Client: The target is Crossover junction endodeoxyribonuclease RuvC, from Bacteroidota bacterium.
Target sequence: MARQGSNLIVMGIDPSLTSTGYAIIDYFSEQFFALDYGLIKTKSSQSLPDRLSEIFHTVSKLVEKHHPDVVAFEDVFYAKNPRIALLMGHARAASLVAAAIRNISVAEYSAREIKMSVSGYGNASKEQVKRMVLSQIKIDDASIGYDISDAFAVALCHLYRQKHQLFTQRNIL
Starting binder, a 67-residue minibinder: SDNLTIDEELDLIEEMLRAARAMLEILERKQREQGGYASPSLKKALKVVKELIQDTKDYREEVEKMK

In silico complex, binder last:
């Protein structure tokens, strides 16, 4: 018995206060389809609350439009500079809260896990990751920036691990 | 300088974080009242928000030392 018509929608987010990347993949019939992708740009001339509200609102609208089964994030290591660390944490939290208040599952992956899953190398360059993303997902605009390709990589990482770790996800964590 | 001082920005951010925490706590309580367990995503979001509230307070103390 096959799960015909069954699909899994995963949203990947590359958090950044200035330029948050997002990508939404529909996994169906062993294929990856890009449903939506882009950047949430904010300006340093805006107040921090306005910038965070824009990220939260945009992610909220994307989640409501596409109804992803999971929103996956890169697990961010904070910089030694306290202000930079705080800003990155806030940017990530805006997206995460938008998903969590809507009862959408949240997953986190390290940069190493993402790179390993997509390219087979834990230390893959951004160029290598982008090349692998474009080989897996048909995207009309091959000139997409690294923030978008990184967001696709996060979503792909979840999809590859979901296929292998369904038991682990449900029974151990 | 700009429209808001660093202190004013941090005040507003902390207020936003406290509002988020309150909403998440209400949702977690409602899930428990319905006989379920709080979802892992709600628990994760609460942890992140609580940590950021503390990080914001710590950063504010650092800014005060510079004055």
């Amino acid at each position: 018995m096959a799960r015909q018509g069954s699909n899994l929608i995963v949203m990947g987010i590359d958090p950044s206060l200035t330029s948050t990347g997002y990508a939404i993949i529909d996994y169906f019939s062993e294929q990856f389809f890009a449903l939506d992708y882009g950047l949430i740009k904010t300006k340093s001339s805006q107040s921090l609350p306005d910038r965070l509200s824009e990220i939260f609102h945009t992610v909220s609208k994307l989640v409501e439009k596409h109804h992803p089964d999971v929103v996956a994030f890169e697990d961010v290591f904070y910089a030694k500079n306290p202000r930079i660390a705080l800003l990155m944490g806030h940017a990530r939290a805006a997206s995460l809260v938008a998903a969590a208040i809507r009862n959408i599952s949240v997953a986190e992956y390290s940069a190493r896990e993402i790179k390993m899953s997509v390219s087979g190398y834990g230390n893959a360059s951004k160029e290598q990751v982008k090349r692998m993303v474009l080989s897996q997902i048909k995207i009309d605009d091959a000139s997409i920036g690294y923030d978008i390709s990184d967001a696709f990589a996060v979503a792909l990482c979840h999809l590859y691990r979901q296929k292998h770790q369904l038991f682990t996800q449900r029974n151990i964590l | 300088s700009d429209n808001l001082t660093i202190d004013e920005e941090l005040d507003l951010i902390e207020e936003m974080l406290r509002a988020a925490r309150a909403m998440l706590e209400i949702l977690e309580r409602k899930q428990r009242e319905q006989g379920g367990y709080a979802s892992p995503s709600l628990k994760k979001a609460l942890k992140v928000v609580k940590e950021l509230i503390q990080d914001t307070k710590d950063y504010r103390e650092e800014v005060e030392k510079m004055k």
Structures and effects alike are computed here: each effect reflects how a structure prediction model rates the interface, and no experiment has confirmed any of them.

Client: Trial 1 makes the change Q31T, on the binder's first helix. What does a shorter polar side chain do there?

Consultant: It is expected to reduce affinity greatly, so the starting design remains the running best. Binder Gln31 hydrogen-bonds to target Asn103. With Thr31, the model no longer gives an interface it trusts. Threonine is also polar, so the likelier problem is its shorter reach.

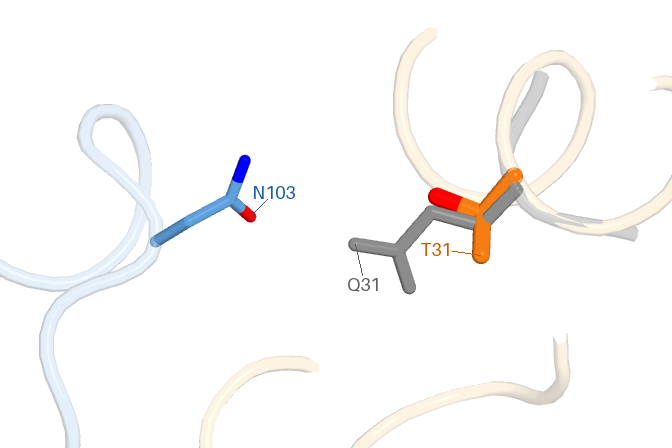
Close-up of Q31T laid onto the earlier design's pose, with the old side chain gray, the new one orange and the target's Asn103 blue. Only one of the repeated predictions is pictured each time, with dashes for its possible hydrogen bonds; a bond that most other predictions lack is treated as absent in the text.

Client: Trial 2 turns to the second helix with E62L, an acid replaced by a greasy side chain. How does it fare?

Consultant: E62L is a better predicted binder and becomes the running best. Glu62 has no lasting contact with the target, whereas Leu62 rests against target Pro82. A nonpolar side chain probably suits proline better than a charged one does.

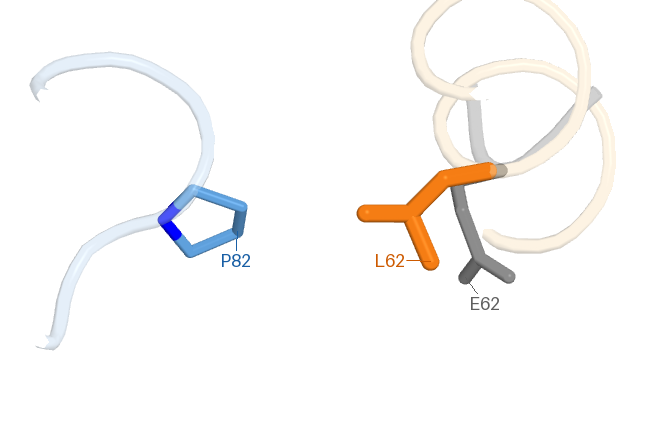
Close-up of E62L beside the target's Pro82.

Client: Trial 3 is E15Q, back on the first helix. It removes a negative charge but hardly alters the size. Does that matter?

Consultant: Yes, this change is expected to enhance affinity, and it is carried forward. The contacts don't show why: neither Glu15 nor Gln15 holds a steady contact with the target in these two models. The loss of charge may play a part, but that is only a guess.

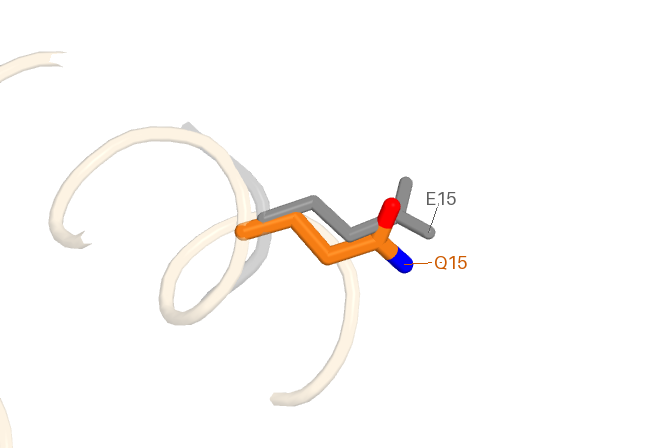
Close-up of E15Q, with no target residue near enough to be drawn.

Client: Trial 4 keeps the charge and lengthens the side chain: D55E, on the second helix. What is the effect?

Consultant: A much poorer predicted binder, so Asp55 stays. The contacts leave this unexplained, because Asp55 only grazes target Leu86 and Glu55 does the same.

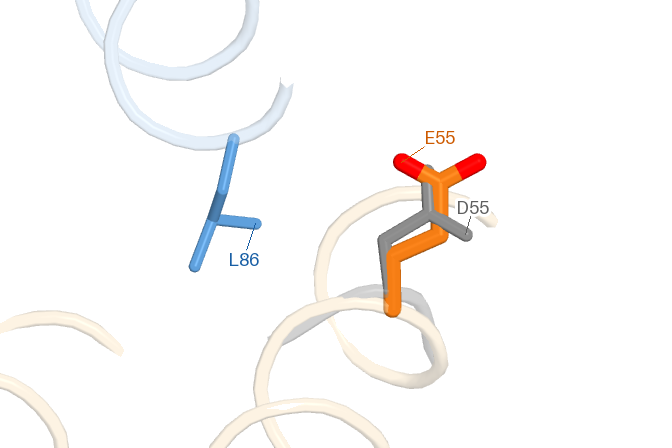
Close-up of D55E near the target's Leu86.

Client: Trial 5 reverses a charge near the start of the first helix, with E9R. Does the target accept it?

Consultant: Not according to the model: affinity is expected to fall sharply, and the running best is unchanged. Glu9 lies against target Ser47, Leu48 and Pro49, and its side chain hydrogen-bonds to the backbone of Leu48. With Arg9, no reliable placement on the target emerges. The swap from an acid to a larger base is the probable cause.

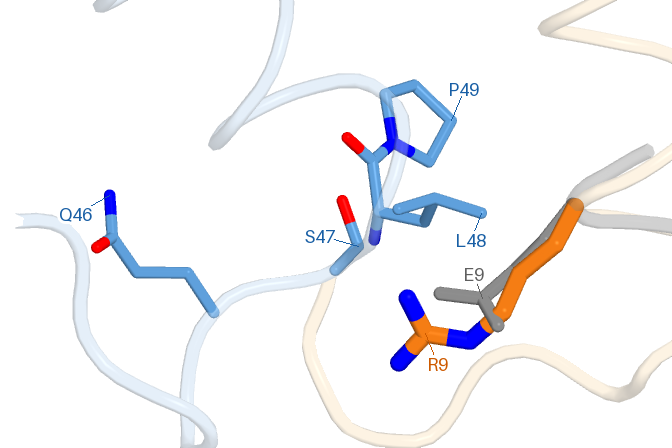
Close-up of E9R laid onto the earlier design's pose, with the target's Gln46, Ser47, Leu48 and Pro49.

Client: Trial 6 tries another side chain at the same position, E9H. Is histidine any easier to accommodate?

Consultant: It too is a far poorer predicted binder, and Glu9 is kept. The contacts at stake are the same ones, with Ser47, Leu48 and Pro49, and once more the model cannot settle on an interface. Arginine and histidine both lack glutamate's negative charge, which may be what this position needs.

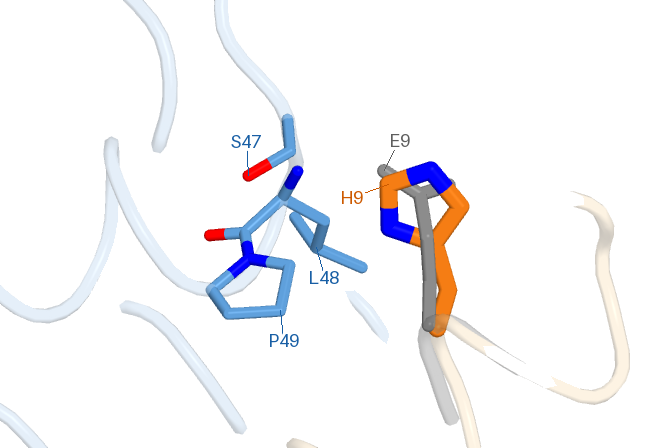
Close-up of E9H laid onto the earlier design's pose, with the target's Ser47, Leu48 and Pro49.

Client: Trial 7 puts an aromatic ring in the middle of the first helix: M16Y. What happens?

Consultant: Predicted affinity drops heavily, and Met16 stays in the running best. Met16 sits against target Pro49. Tyr16 leaves the model without a dependable interface, perhaps because tyrosine is bulkier and more polar than methionine.

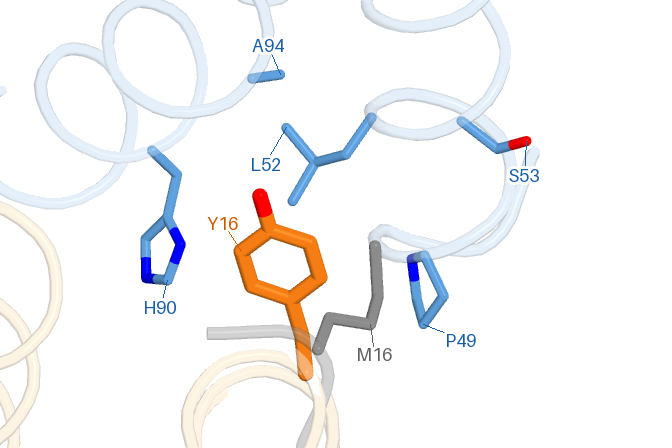
Close-up of M16Y, with the target's Pro49, Leu52, Ser53, His90 and Ala94.

Client: Trial 8 swaps a greasy side chain for a charged one on the second helix, L42K. Is there a penalty?

Consultant: Practically none: the two designs are predicted to bind about equally well, and the change is not carried forward. Leu42 makes only slight contact with target Ala100 and Asn103, while Lys42 hydrogen-bonds to Asn103. Nearby, binder Ser41 moves its hydrogen bond from the backbone of Val106 to that of Ile104. The new polar contact may offset the lost nonpolar one.

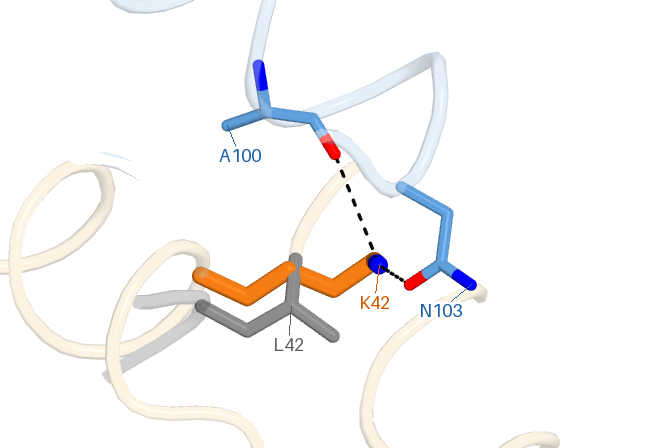
Close-up of L42K, with the target's Ala100 and Asn103.

Client: Trial 9 trims a side chain on the first helix, L27V. Can the interface spare the bulk?

Consultant: It seems not. L27V is expected to reduce affinity by a wide margin, so Leu27 remains. Leu27 packs against target Ile101, and with Val27 the model loses confidence in the whole arrangement. Valine is just as nonpolar but smaller, so it may fill the space less well.

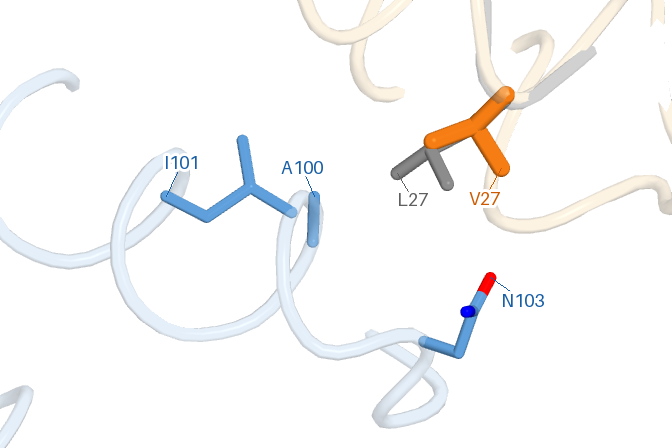
Close-up of L27V laid onto the earlier design's pose, with the target's Ala100, Ile101 and Asn103.

Client: Trial 10 removes a side chain altogether on the second helix, with L52G. What does that cost?

Consultant: A great deal: this is a far poorer predicted binder, and it is set aside. Leu52 covers target Gly89 and His90, and glycine has no side chain to do so. No credible interface is modelled for Gly52. Glycine also tends to loosen helices, which may add to the harm.

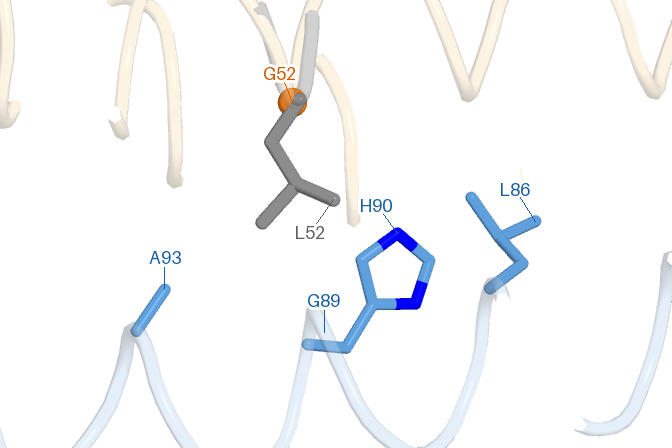
Close-up of L52G laid onto the earlier design's pose, with the target's Leu86, Gly89, His90 and Ala93.

Client: Trial 11 stays at that position but keeps a nonpolar side chain: L52M. How does it compare?

Consultant: It is expected to enhance affinity by a large step, and it becomes the running best. Met52 packs on target His90 and Ala93, where Leu52 met Gly89 and His90. The binder also shifts on the target. Its Leu4 now touches Arg83, and Glu9 gives up its hydrogen bond to the backbone of Leu48 for a salt bridge with Arg83. Methionine's longer, more flexible side chain may favor this arrangement.

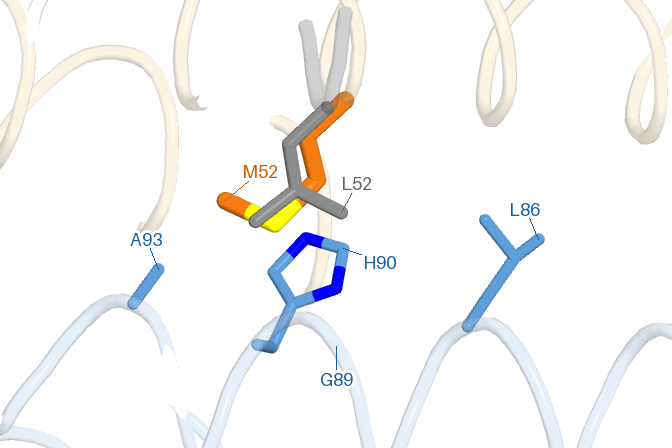
Close-up of L52M, with the target's Leu86, Gly89, His90 and Ala93.

Client: Trial 12 makes a similar swap, L4M, in the loop ahead of the first helix. Does methionine work there as well?

Consultant: No, it is a much poorer predicted binder, and Leu4 is retained. Leu4 packs on target Arg83, but Met4 has no lasting contact. The pose moves again: Glu9 loses its salt bridge with Arg83 and returns to Ser47 and Leu48, while binder Leu12 lets go of Leu48. Losing that charge pairing probably contributes.

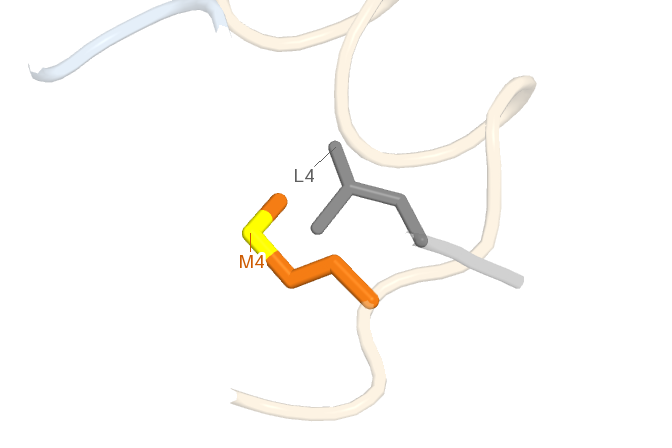
Close-up of L4M, the old binder laid onto the new pose, with no target residue near enough to be drawn.

Client: Trial 13 returns to position 27 with a larger side chain, L27F. Is there room?

Consultant: Probably not, since predicted affinity falls steeply and the running best keeps Leu27. In the shifted pose Leu27 packs on target Val97. Phe27 yields no interface the model stands behind. As the smaller valine also fared badly here, leucine's size seems close to what the site wants.

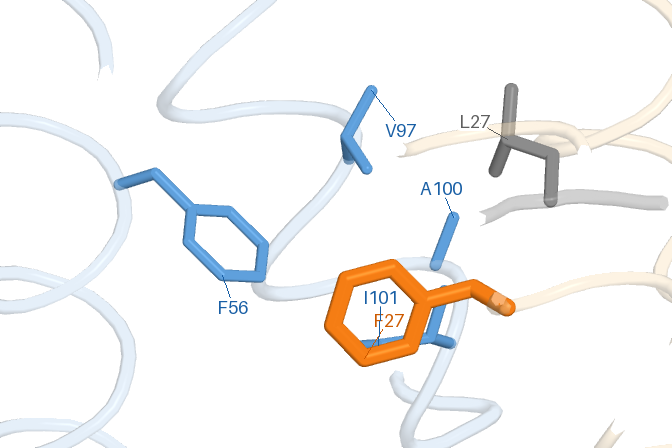
Close-up of L27F laid onto the earlier design's pose, with the target's Phe56, Val97, Ala100 and Ile101.

Client: Trial 14 is Y59V, which takes an aromatic ring off the second helix. What follows?

Consultant: A large predicted loss of affinity, so Tyr59 stays. Tyr59 lies across target Pro82, Arg83 and Leu86. With Val59 the model can't place the binder convincingly, and the likely reason is that valine lacks the ring's broad surface.

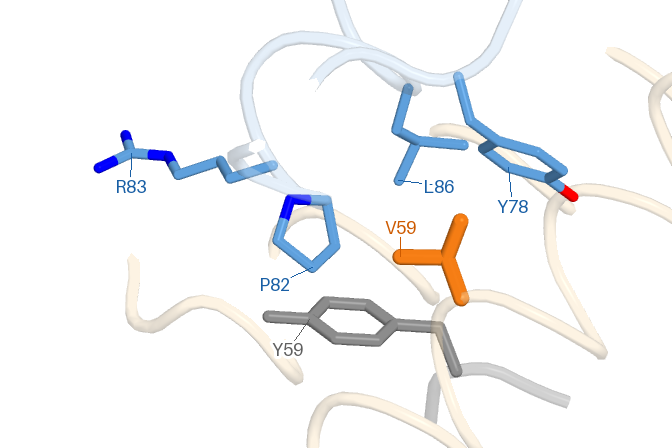
Close-up of Y59V, with the target's Tyr78, Pro82, Arg83 and Leu86.

Client: Trial 15 goes the other way and adds a ring, with T56F on the second helix. Does the extra surface help?

Consultant: No, T56F is a poorer predicted binder, though not drastically so, and it is not kept. Phe56 does pack on target Leu86 and His90, which Thr56 only brushes. Meanwhile, binder Glu9 no longer packs on Arg83. The bulkier side chain may gain contact locally at the expense of the fit elsewhere.

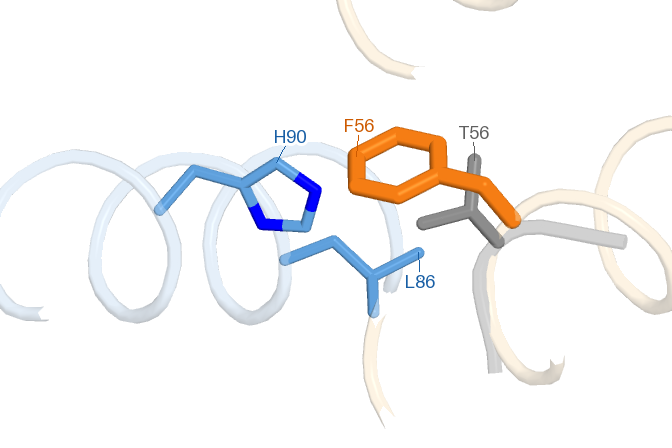
Close-up of T56F, with the target's Leu86 and His90.

Client: Trial 16 is Y59F, which keeps the ring at position 59 and drops only the hydroxyl. Is that hydroxyl needed?

Consultant: Apparently not: predicted affinity is essentially unchanged, and the running best keeps Tyr59. Phe59 packs on the same Pro82, Arg83 and Leu86. Together with the valine result, this suggests that the ring matters here and the hydroxyl adds little.

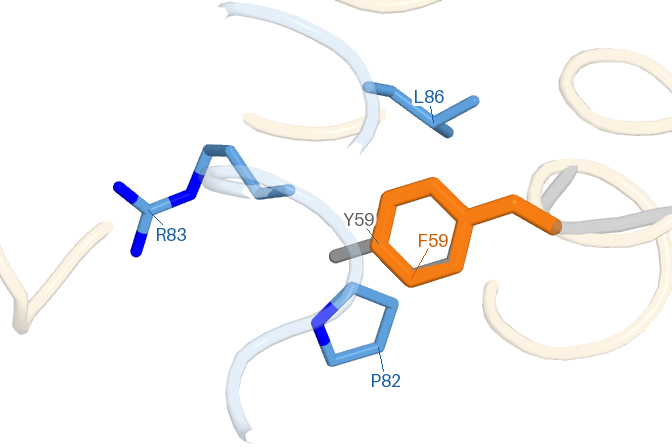
Close-up of Y59F, with the target's Pro82, Arg83 and Leu86.

Client: Which design is the overall best, then?

Consultant: The one from trial 11, which carries E15Q/L52M/E62L and is a far better predicted binder than the start.
Final binder sequence: SDNLTIDEELDLIEQMLRAARAMLEILERKQREQGGYASPSLKKALKVVKEMIQDTKDYRELVEKMK

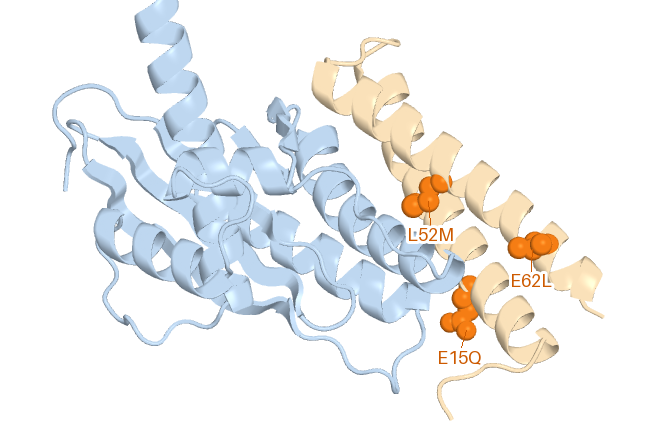
The whole final complex, with the target pale blue, the binder pale orange and the side chains that differ from the start shown as orange spheres.

Client: What does this target want from a binder?

Consultant: The predictions favor a nonpolar core with well-placed polar contacts around it. On the first helix, Met16 meets Leu48, Leu86, Leu87 and His90, and Leu27 meets Val97. Keep leucine at 27, as both a smaller and a larger side chain are predicted to do badly, and avoid tyrosine at 16.

On the second helix, position 52 favors methionine over leucine, against His90 and Ala93, and glycine should be avoided. Position 59 needs an aromatic ring over Pro82, Arg83 and Leu86, and either tyrosine or phenylalanine serves. Leucine is preferred to glutamate at 62, while added bulk at 56 is not favored.

Near Arg83, keep Glu9, which forms a salt bridge with it, and Leu4, which packs on it. Arginine and histidine at 9 both fare badly. Around Asn103, polar side chains fit: Gln34 and Ser39 hydrogen-bond to it in the final model. Gln31 is best left alone, although it no longer makes that contact itself. Position 42 tolerates leucine or lysine.

Two lessons are less certain. Gln15 is favored over glutamate, and in the final model it hydrogen-bonds to the backbone of Leu48, a contact absent when the change was made. Asp55 is favored over glutamate, for no reason the contacts reveal.